The target is biotin--[biotin carboxyl-carrier protein] ligase from Bacteria division WOR-3, possibly a single domain of it.

Target sequence: MVIGDKLYRFEEIGSTNEYAKSIALNADNGTVVFADTQTQGKGRFGKSWYSPPGGLYISVILKPSNPGLIPVMGGVSLCETLSRYDIIPGIKWPNDIMLNNKKIAGMLTENVDGTVVLGIGLNLNIQKFPEELASVASSVFLETKKHLDRFMIYQNLCSELDRFYSILESRRTSELLLLWRHYTIMLGRTVIITLPDRSIQGRVLDIDSRGALVIMLPDNKVERIIAGDCQIIR

Starting binder sequence: MELDGVARAGEDWEKFVFQVDGELFVIDLEALFDEKKVEELLSKFDEEERKVVEKAIKAIKSVKFEPGEEIFFYFDGDEIKLYRRR

Here is the predicted structure of the unmutated complex.
Amino acid sequence: MVIGDKLYRFEEIGSTNEYAKSIALNADNGTVVFADTQTQGKGRFGKSWYSPPGGLYISVILKPSNPGLIPVMGGVSLCETLSRYDIIPGIKWPNDIMLNNKKIAGMLTENVDGTVVLGIGLNLNIQKFPEELASVASSVFLETKKHLDRFMIYQNLCSELDRFYSILESRRTSELLLLWRHYTIMLGRTVIITLPDRSIQGRVLDIDSRGALVIMLPDNKVERIIAGDCQIIR
Amino acid sequence: MELDGVARAGEDWEKFVFQVDGELFVIDLEALFDEKKVEELLSKFDEEERKVVEKAIKAIKSVKFEPGEEIFFYFDGDEIKLYRRR
């Protein structure tokens, strides 16, 4: 097992992603940074990630041949890990893991000179969210009443990440994409994708071999979207 | 070579979407039952690719879709594997 062989563990840290980035160029492939809490947890687009005790907060340092598929690998790994406990979440591209229409996990992928830092926040045993988050975020415990062993989930997640990273690096992309399709909640749905400078609306056709969302616009043009903030509207 | 994709039979949106070595193809699901449209599609592929694409088309045509059903598929090096989801 490569992922998790080297582990940096903290009771509290600003951000596992920030620490992972500071060591990324000299760290072994598969090094994990793990924290019990984060005081400055990061989400995409400058947003924060609420990181109280009970959640799982890790960053994985990777040197992939296909960095576009790292979020796909992470999402599938999270879903496969939870499925062992009869919890079947859904993937909302690009980086959201949903249960009962609420976000229970998120990912943040950052590139450091060709090295990728995959940040994962899993709301595992968190029992309370701030009012401003409670309508859109939840935890595995709140949705299922299951209190799961954090370290066992961490170990299982590392195992799944290692398995799917091996599949990705062996160019068995179709196997990974099959599982993404299995878990996604987006196929055939109408979405709005928000980019820094525009919004795009269309019907979701698929995901491509580089991890881009494939949508059909109202004029029947097909567009491949590499990143953005996705909202399902129909 | 790699081939994978999805066929969806919805109320107002029915597509056969697949990728051959990362190149994306999108056609209406009903076009699979029009011999001219199928031949036009197949003409885009070399002999080896054509055989695999023909297998995928045949496999999807043999499926009886329920409303809103999705059929995922991929080529495993020998045959087309199907996975049904609703």

All structures and binding outcomes here come from computation, not measurement.

The R8E change seems to hurt predicted binding badly. Arg8, in the binder's first strand, lies against target Gly188, and with glutamate the binder cannot be placed reliably. The shorter, acidic side chain may be a poor substitute against that loop.

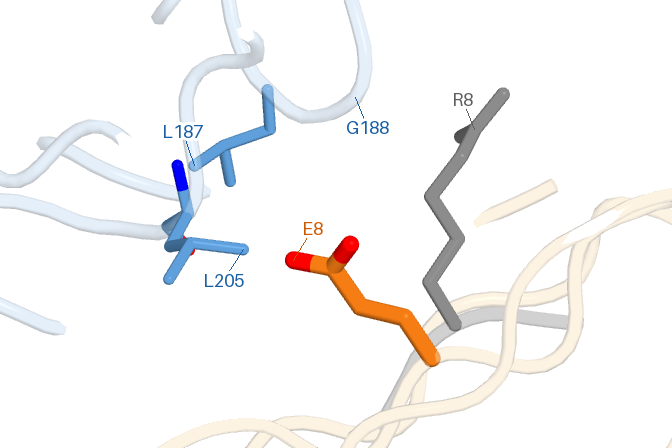
R8E near target Leu187, Gly188 and Leu205, with the old side chain gray, the new one orange and target residues blue. Throughout, dashed lines are the polar contacts of just the one model drawn; the text counts only contacts that most of the models share.

Predicted binding by the V17Y variant trails far behind that of the working design, still the starting sequence. Val17, in the binder's second strand, rests on target Leu205. Tyrosine yields no dependable complex, perhaps because its ring is too large for this hydrophobic contact.

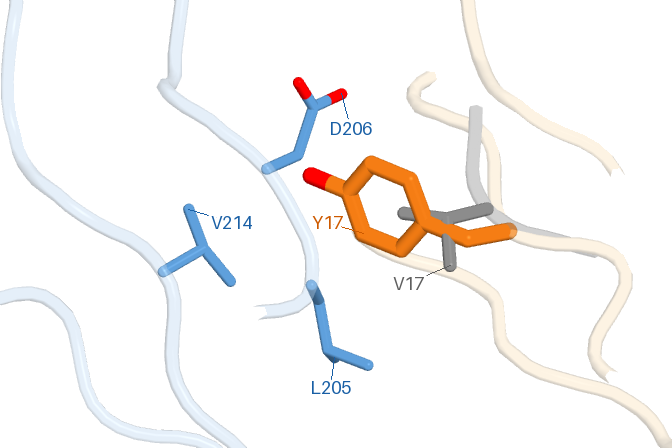
V17Y beside target Leu205, Asp206 and Val214.

The V6M/L24K variant is predicted to bind much less strongly than the working design. Binder Val6 in the first strand meets target Asp206, while Leu24 in the third lies against target Val214 and Arg224. Lysine could bring an unwelcome charge near Arg224, but the complex is too uncertain to show this, and either substitution could be responsible.

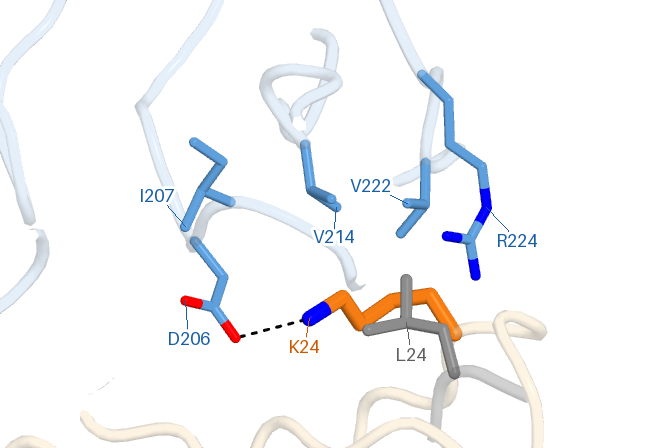
L24K with target Asp206, Ile207, Val214, Val222 and Arg224.

The G5D change appears very damaging to predicted binding. Gly5, in the binder's first strand, only grazes target Arg181 and Asp206, and aspartate leaves the binder's position unresolved. There may be little room for a side chain here, particularly an acid near Asp206.

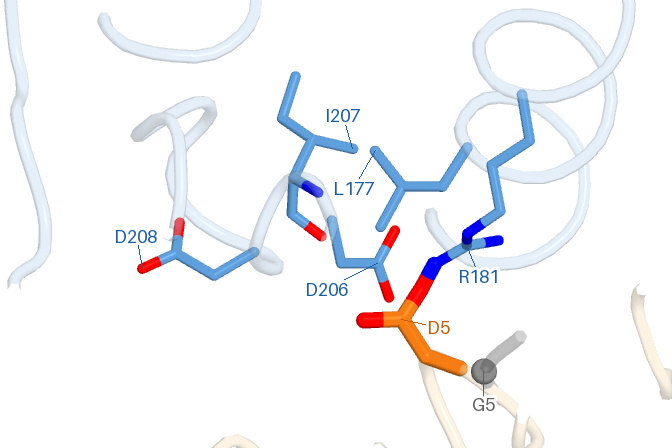
G5D among target Leu177, Arg181, Asp206, Ile207 and Asp208.

Modelled binding by the L24Q variant falls far short of the working design's, and no trustworthy arrangement emerges. Even an uncharged polar group is disfavored at binder position 24, suggesting that target Val214 and the aliphatic stem of Arg224 need a hydrophobic partner.

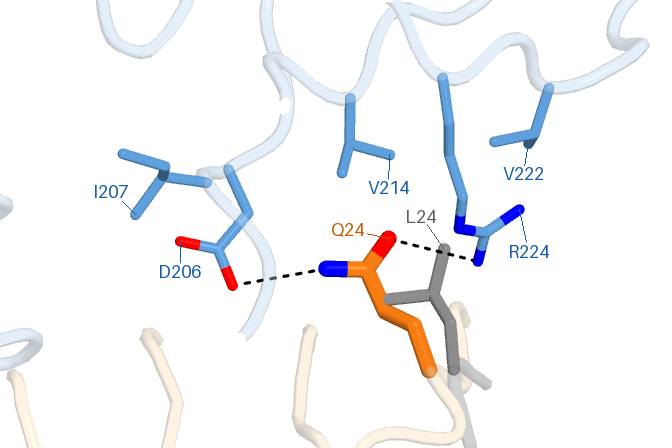
L24Q with target Asp206, Ile207, Val214, Val222 and Arg224.

The Y74I variant is predicted to bind much more strongly and becomes the working design. Tyr74, in the binder's fourth strand, touches Ser174 and Leu178 on a target helix; isoleucine touches Ser174 and Glu175. A compact, branched side chain may fit that helix better, though this small shift in contacts hardly explains so large a gain.

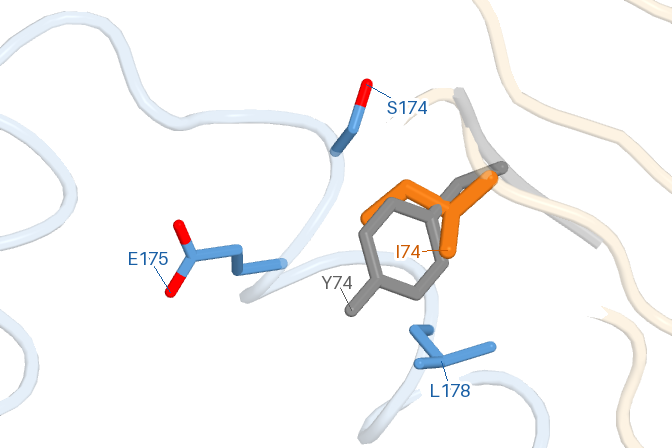
Y74I facing target Ser174, Glu175 and Leu178.

The W13L change seems to help predicted binding and is carried forward. In the binder loop after the first strand, tryptophan spans target Gly188, Arg203, Leu205 and Met216. Leucine gives up Gly188 but keeps the rest, so it may cover this largely nonpolar patch with less crowding.

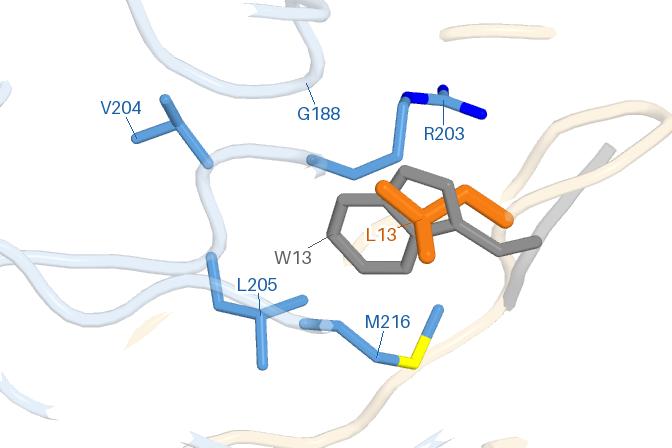
W13L with target Gly188, Arg203, Val204, Leu205 and Met216.

Computed binding by the R8P variant lags far behind that of the working design. Proline removes the binder's positive charge near target Arg203, but also loses the Gly188 contact and makes no lasting replacement. New contacts from binder Ala9 to target Leu205 and binder Val17 to target Asp206 do not compensate. As with glutamate, arginine's reach may be missed, and proline may also distort the strand.

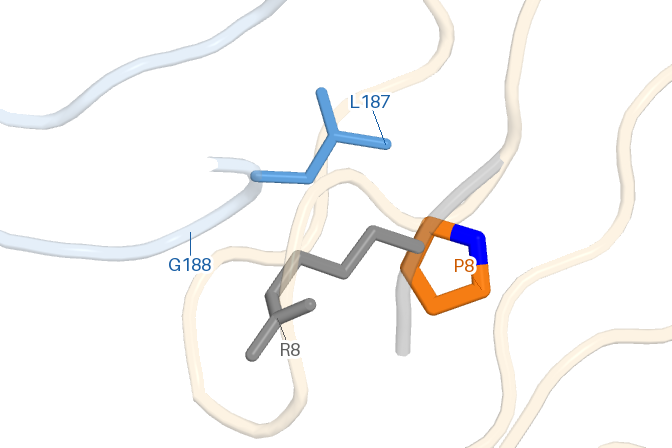
R8P near target Leu187 and Gly188.

The R86F variant is expected to bind about as strongly as the working design and is not kept. Neither side chain at the binder's C-terminus engages the target consistently. Binder Leu13 gains contact with target Gly188, and binder Val17 with target Asp206, to no evident benefit.

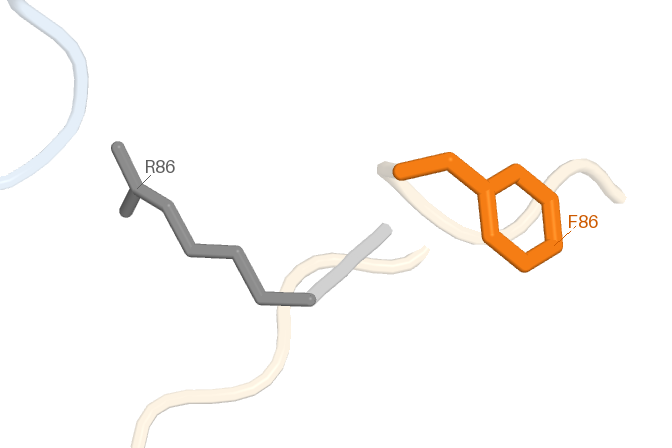
R86F, with the old binder laid onto the new pose and no target residue close enough to draw.

The L24V/Y83Q change seems to do little to predicted binding, so the working design stands. Binder Val24 retains the contacts with target Val214 and Arg224, consistent with a need for hydrophobic character there. In the binder's fifth strand, Gln83 keeps tyrosine's contact with target Leu178 and adds a hydrogen bond to target His182, which binder Arg86 now also touches. Offsetting effects cannot be excluded.

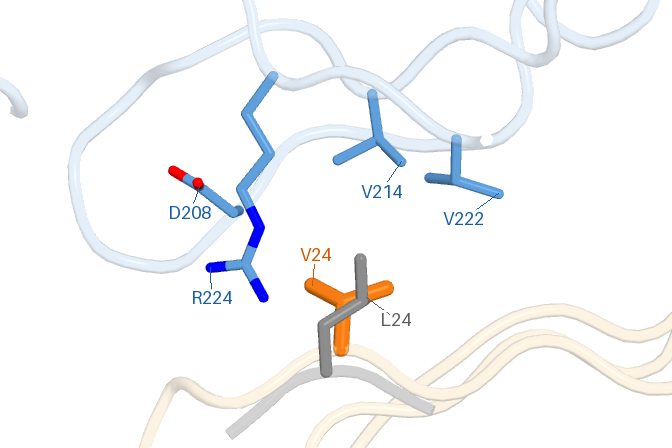
L24V with target Asp208, Val214, Val222 and Arg224.

Predicted binding by the F72Y/R85K variant surpasses that of the working design, and both substitutions are adopted. In the binder's fourth strand, Tyr72 keeps phenylalanine's contacts with target Leu178 and Arg181 and trades Leu187 for His182, with which it forms a hydrogen bond. Lys85, in the binder's tail, preserves arginine's hydrogen bonds to the backbone of target Arg181, His182 and Thr184, but leans on Thr184 and Leu187 instead of His182.

Binder Glu2, Asp4 and Val6 also gain contacts with target Ser174, Arg181 and Leu187, respectively, while Asp4 loses its hydrogen bond to Ser174. The pair plausibly fits the end of the target helix better, but neither substitution can be credited alone.

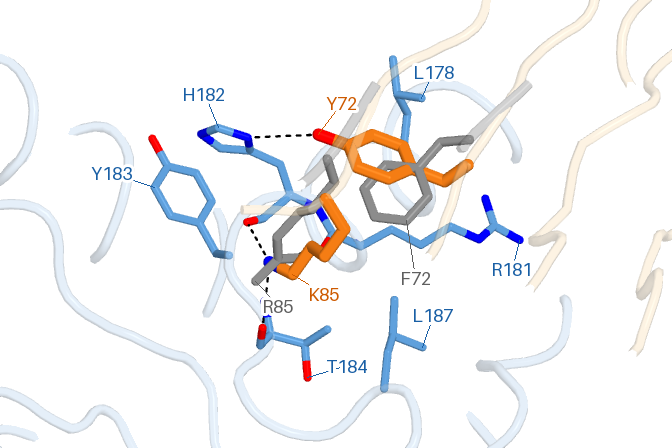
F72Y/R85K with target Leu178, Arg181, His182, Tyr183, Thr184 and Leu187.

The D4S/G10R variant is predicted to bind less strongly than the working design. In the binder's first strand, Ser4 loses aspartate's contact with target Ser174 and replaces its salt bridge to Arg181 with a hydrogen bond. Binder Arg10, in a loop position that had no lasting contact, takes over Arg8's place against target Gly188 and near the like-charged Arg203. Binder Arg8 shifts to hydrogen-bond with the target's Leu205 backbone, and binder Gln19 bonds to target Asp206. Either the lost salt bridge or the rearrangement could account for the decline.

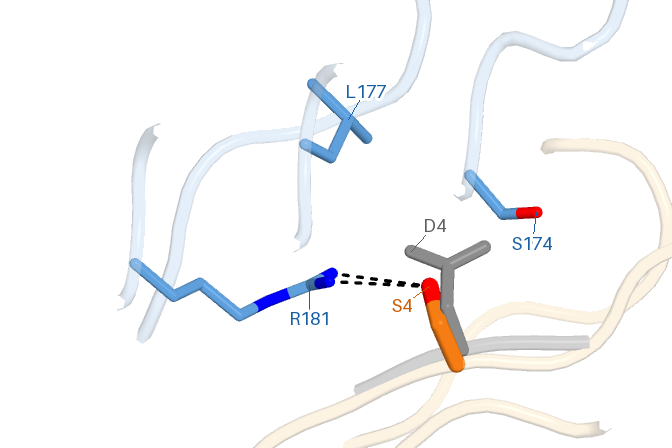
D4S beside target Ser174, Leu177 and Arg181.

The E54K change appears to leave predicted binding about the same and is not retained. This position in the binder's third helix makes no sustained target contact with either charge.

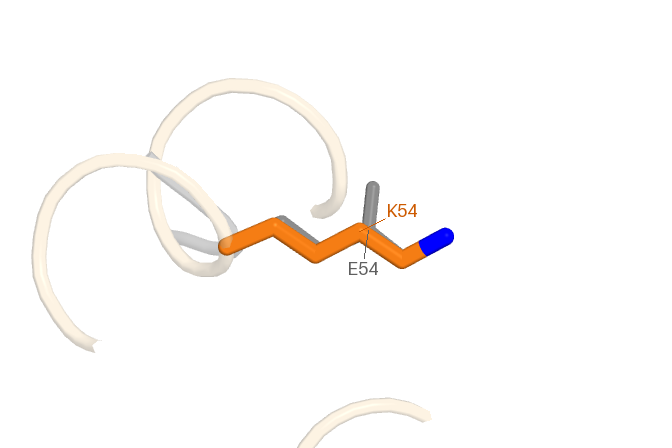
E54K, with no target residue close enough to draw.

Modelled binding by the I60V variant resembles that of the working design, which stays in place. Also in the binder's third helix, neither isoleucine nor the smaller valine engages the target, which probably explains the indifference.

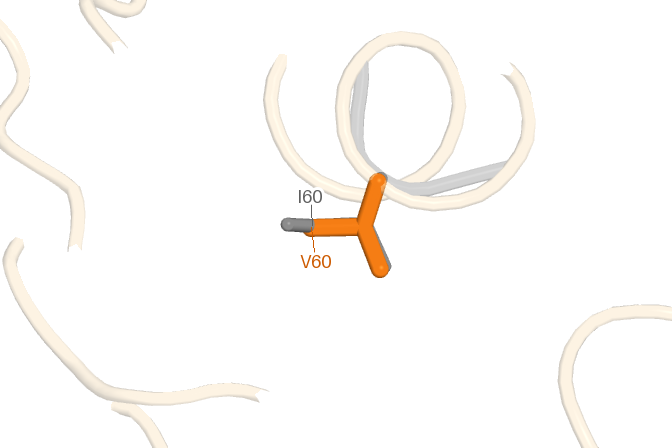
I60V, with no target residue near enough to show.

The V6N/R8I variant is expected to bind more weakly than the working design. Binder Val6 nestles among target Arg181, Leu187 and Asp206; asparagine instead hydrogen-bonds to Asp206 and the Leu205 backbone. Binder Ile8 removes the charge near target Arg203 but only skims Gly188, Val204 and Leu205. Binder Val17 moves from target Leu205 to Asp206, while binder Glu2 and Val26 lose target Thr173 and Val222, respectively. The new hydrogen bonds apparently do not repay the lost packing, though the substitutions' effects cannot be separated.

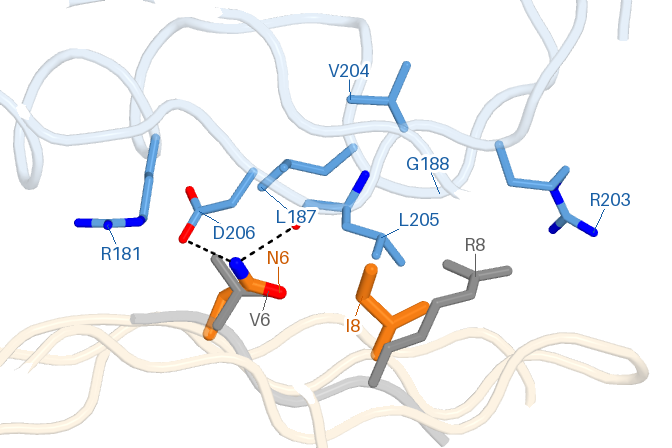
V6N/R8I with target Arg181, Leu187, Gly188, Arg203, Val204, Leu205 and Asp206.

The Y72D/K85Q change seems to weaken predicted binding sharply. Binder Asp72 still touches target Arg181 but loses Leu178 and His182, including the hydrogen bond. Binder Gln85 keeps only the backbone bond to Arg181, releasing His182, Thr184 and Leu187. Among smaller shifts, binder Val6 loses target Leu187 and binder Lys15 loses target Leu205. Removing both the ring and the positive charge probably loosens the hold on the helix end, with each one's share unknown.

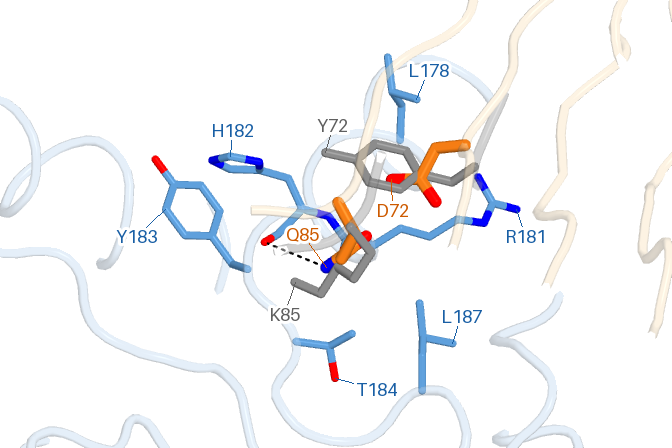
Y72D/K85Q with target Leu178, Arg181, His182, Tyr183, Thr184 and Leu187.

The best design overall carries W13L/F72Y/Y74I/R85K. It has a confidently modelled interface and is predicted to bind far better than the starting binder.

Final binder sequence: MELDGVARAGEDLEKFVFQVDGELFVIDLEALFDEKKVEELLSKFDEEERKVVEKAIKAIKSVKFEPGEEIYFIFDGDEIKLYRKR

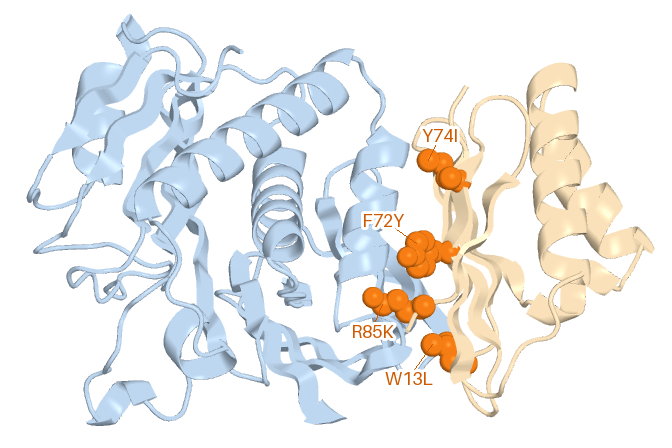
The final complex, with the target pale blue, the binder pale orange and side chains that differ from the start as orange spheres.

Along the target helix from Ser174 to His182, the predictions favor isoleucine over tyrosine at binder position 74 and an acid at 4 to pair with Arg181. They favor tyrosine at 72 to cover Leu178 and bond to His182, together with lysine at 85 to reach the backbone at the helix end. The evidence for positions 4, 72 and 85 comes from paired substitutions.

Across the target's Leu187, Leu205, Val214 and Met216, the predictions favor modest hydrophobic side chains on the binder: valine at 6 and 17, leucine at 13, and leucine or possibly valine at 24. Binder Arg8 is best kept against target Gly188 despite nearby Arg203. Binder Glu2, Asp12 and Gln19 supply polar contacts to target Ser174, Arg203 and the Ile207 and Ser209 backbone, respectively, but remain untested.

The predictions argue against aspartate at binder position 5, glutamate or proline at 8, a bulky ring at 17, polar residues at 24, and losing the ring at 72 along with the charge at 85. The substitutions tried at 54, 60 and 86, away from the interface, make little predicted difference.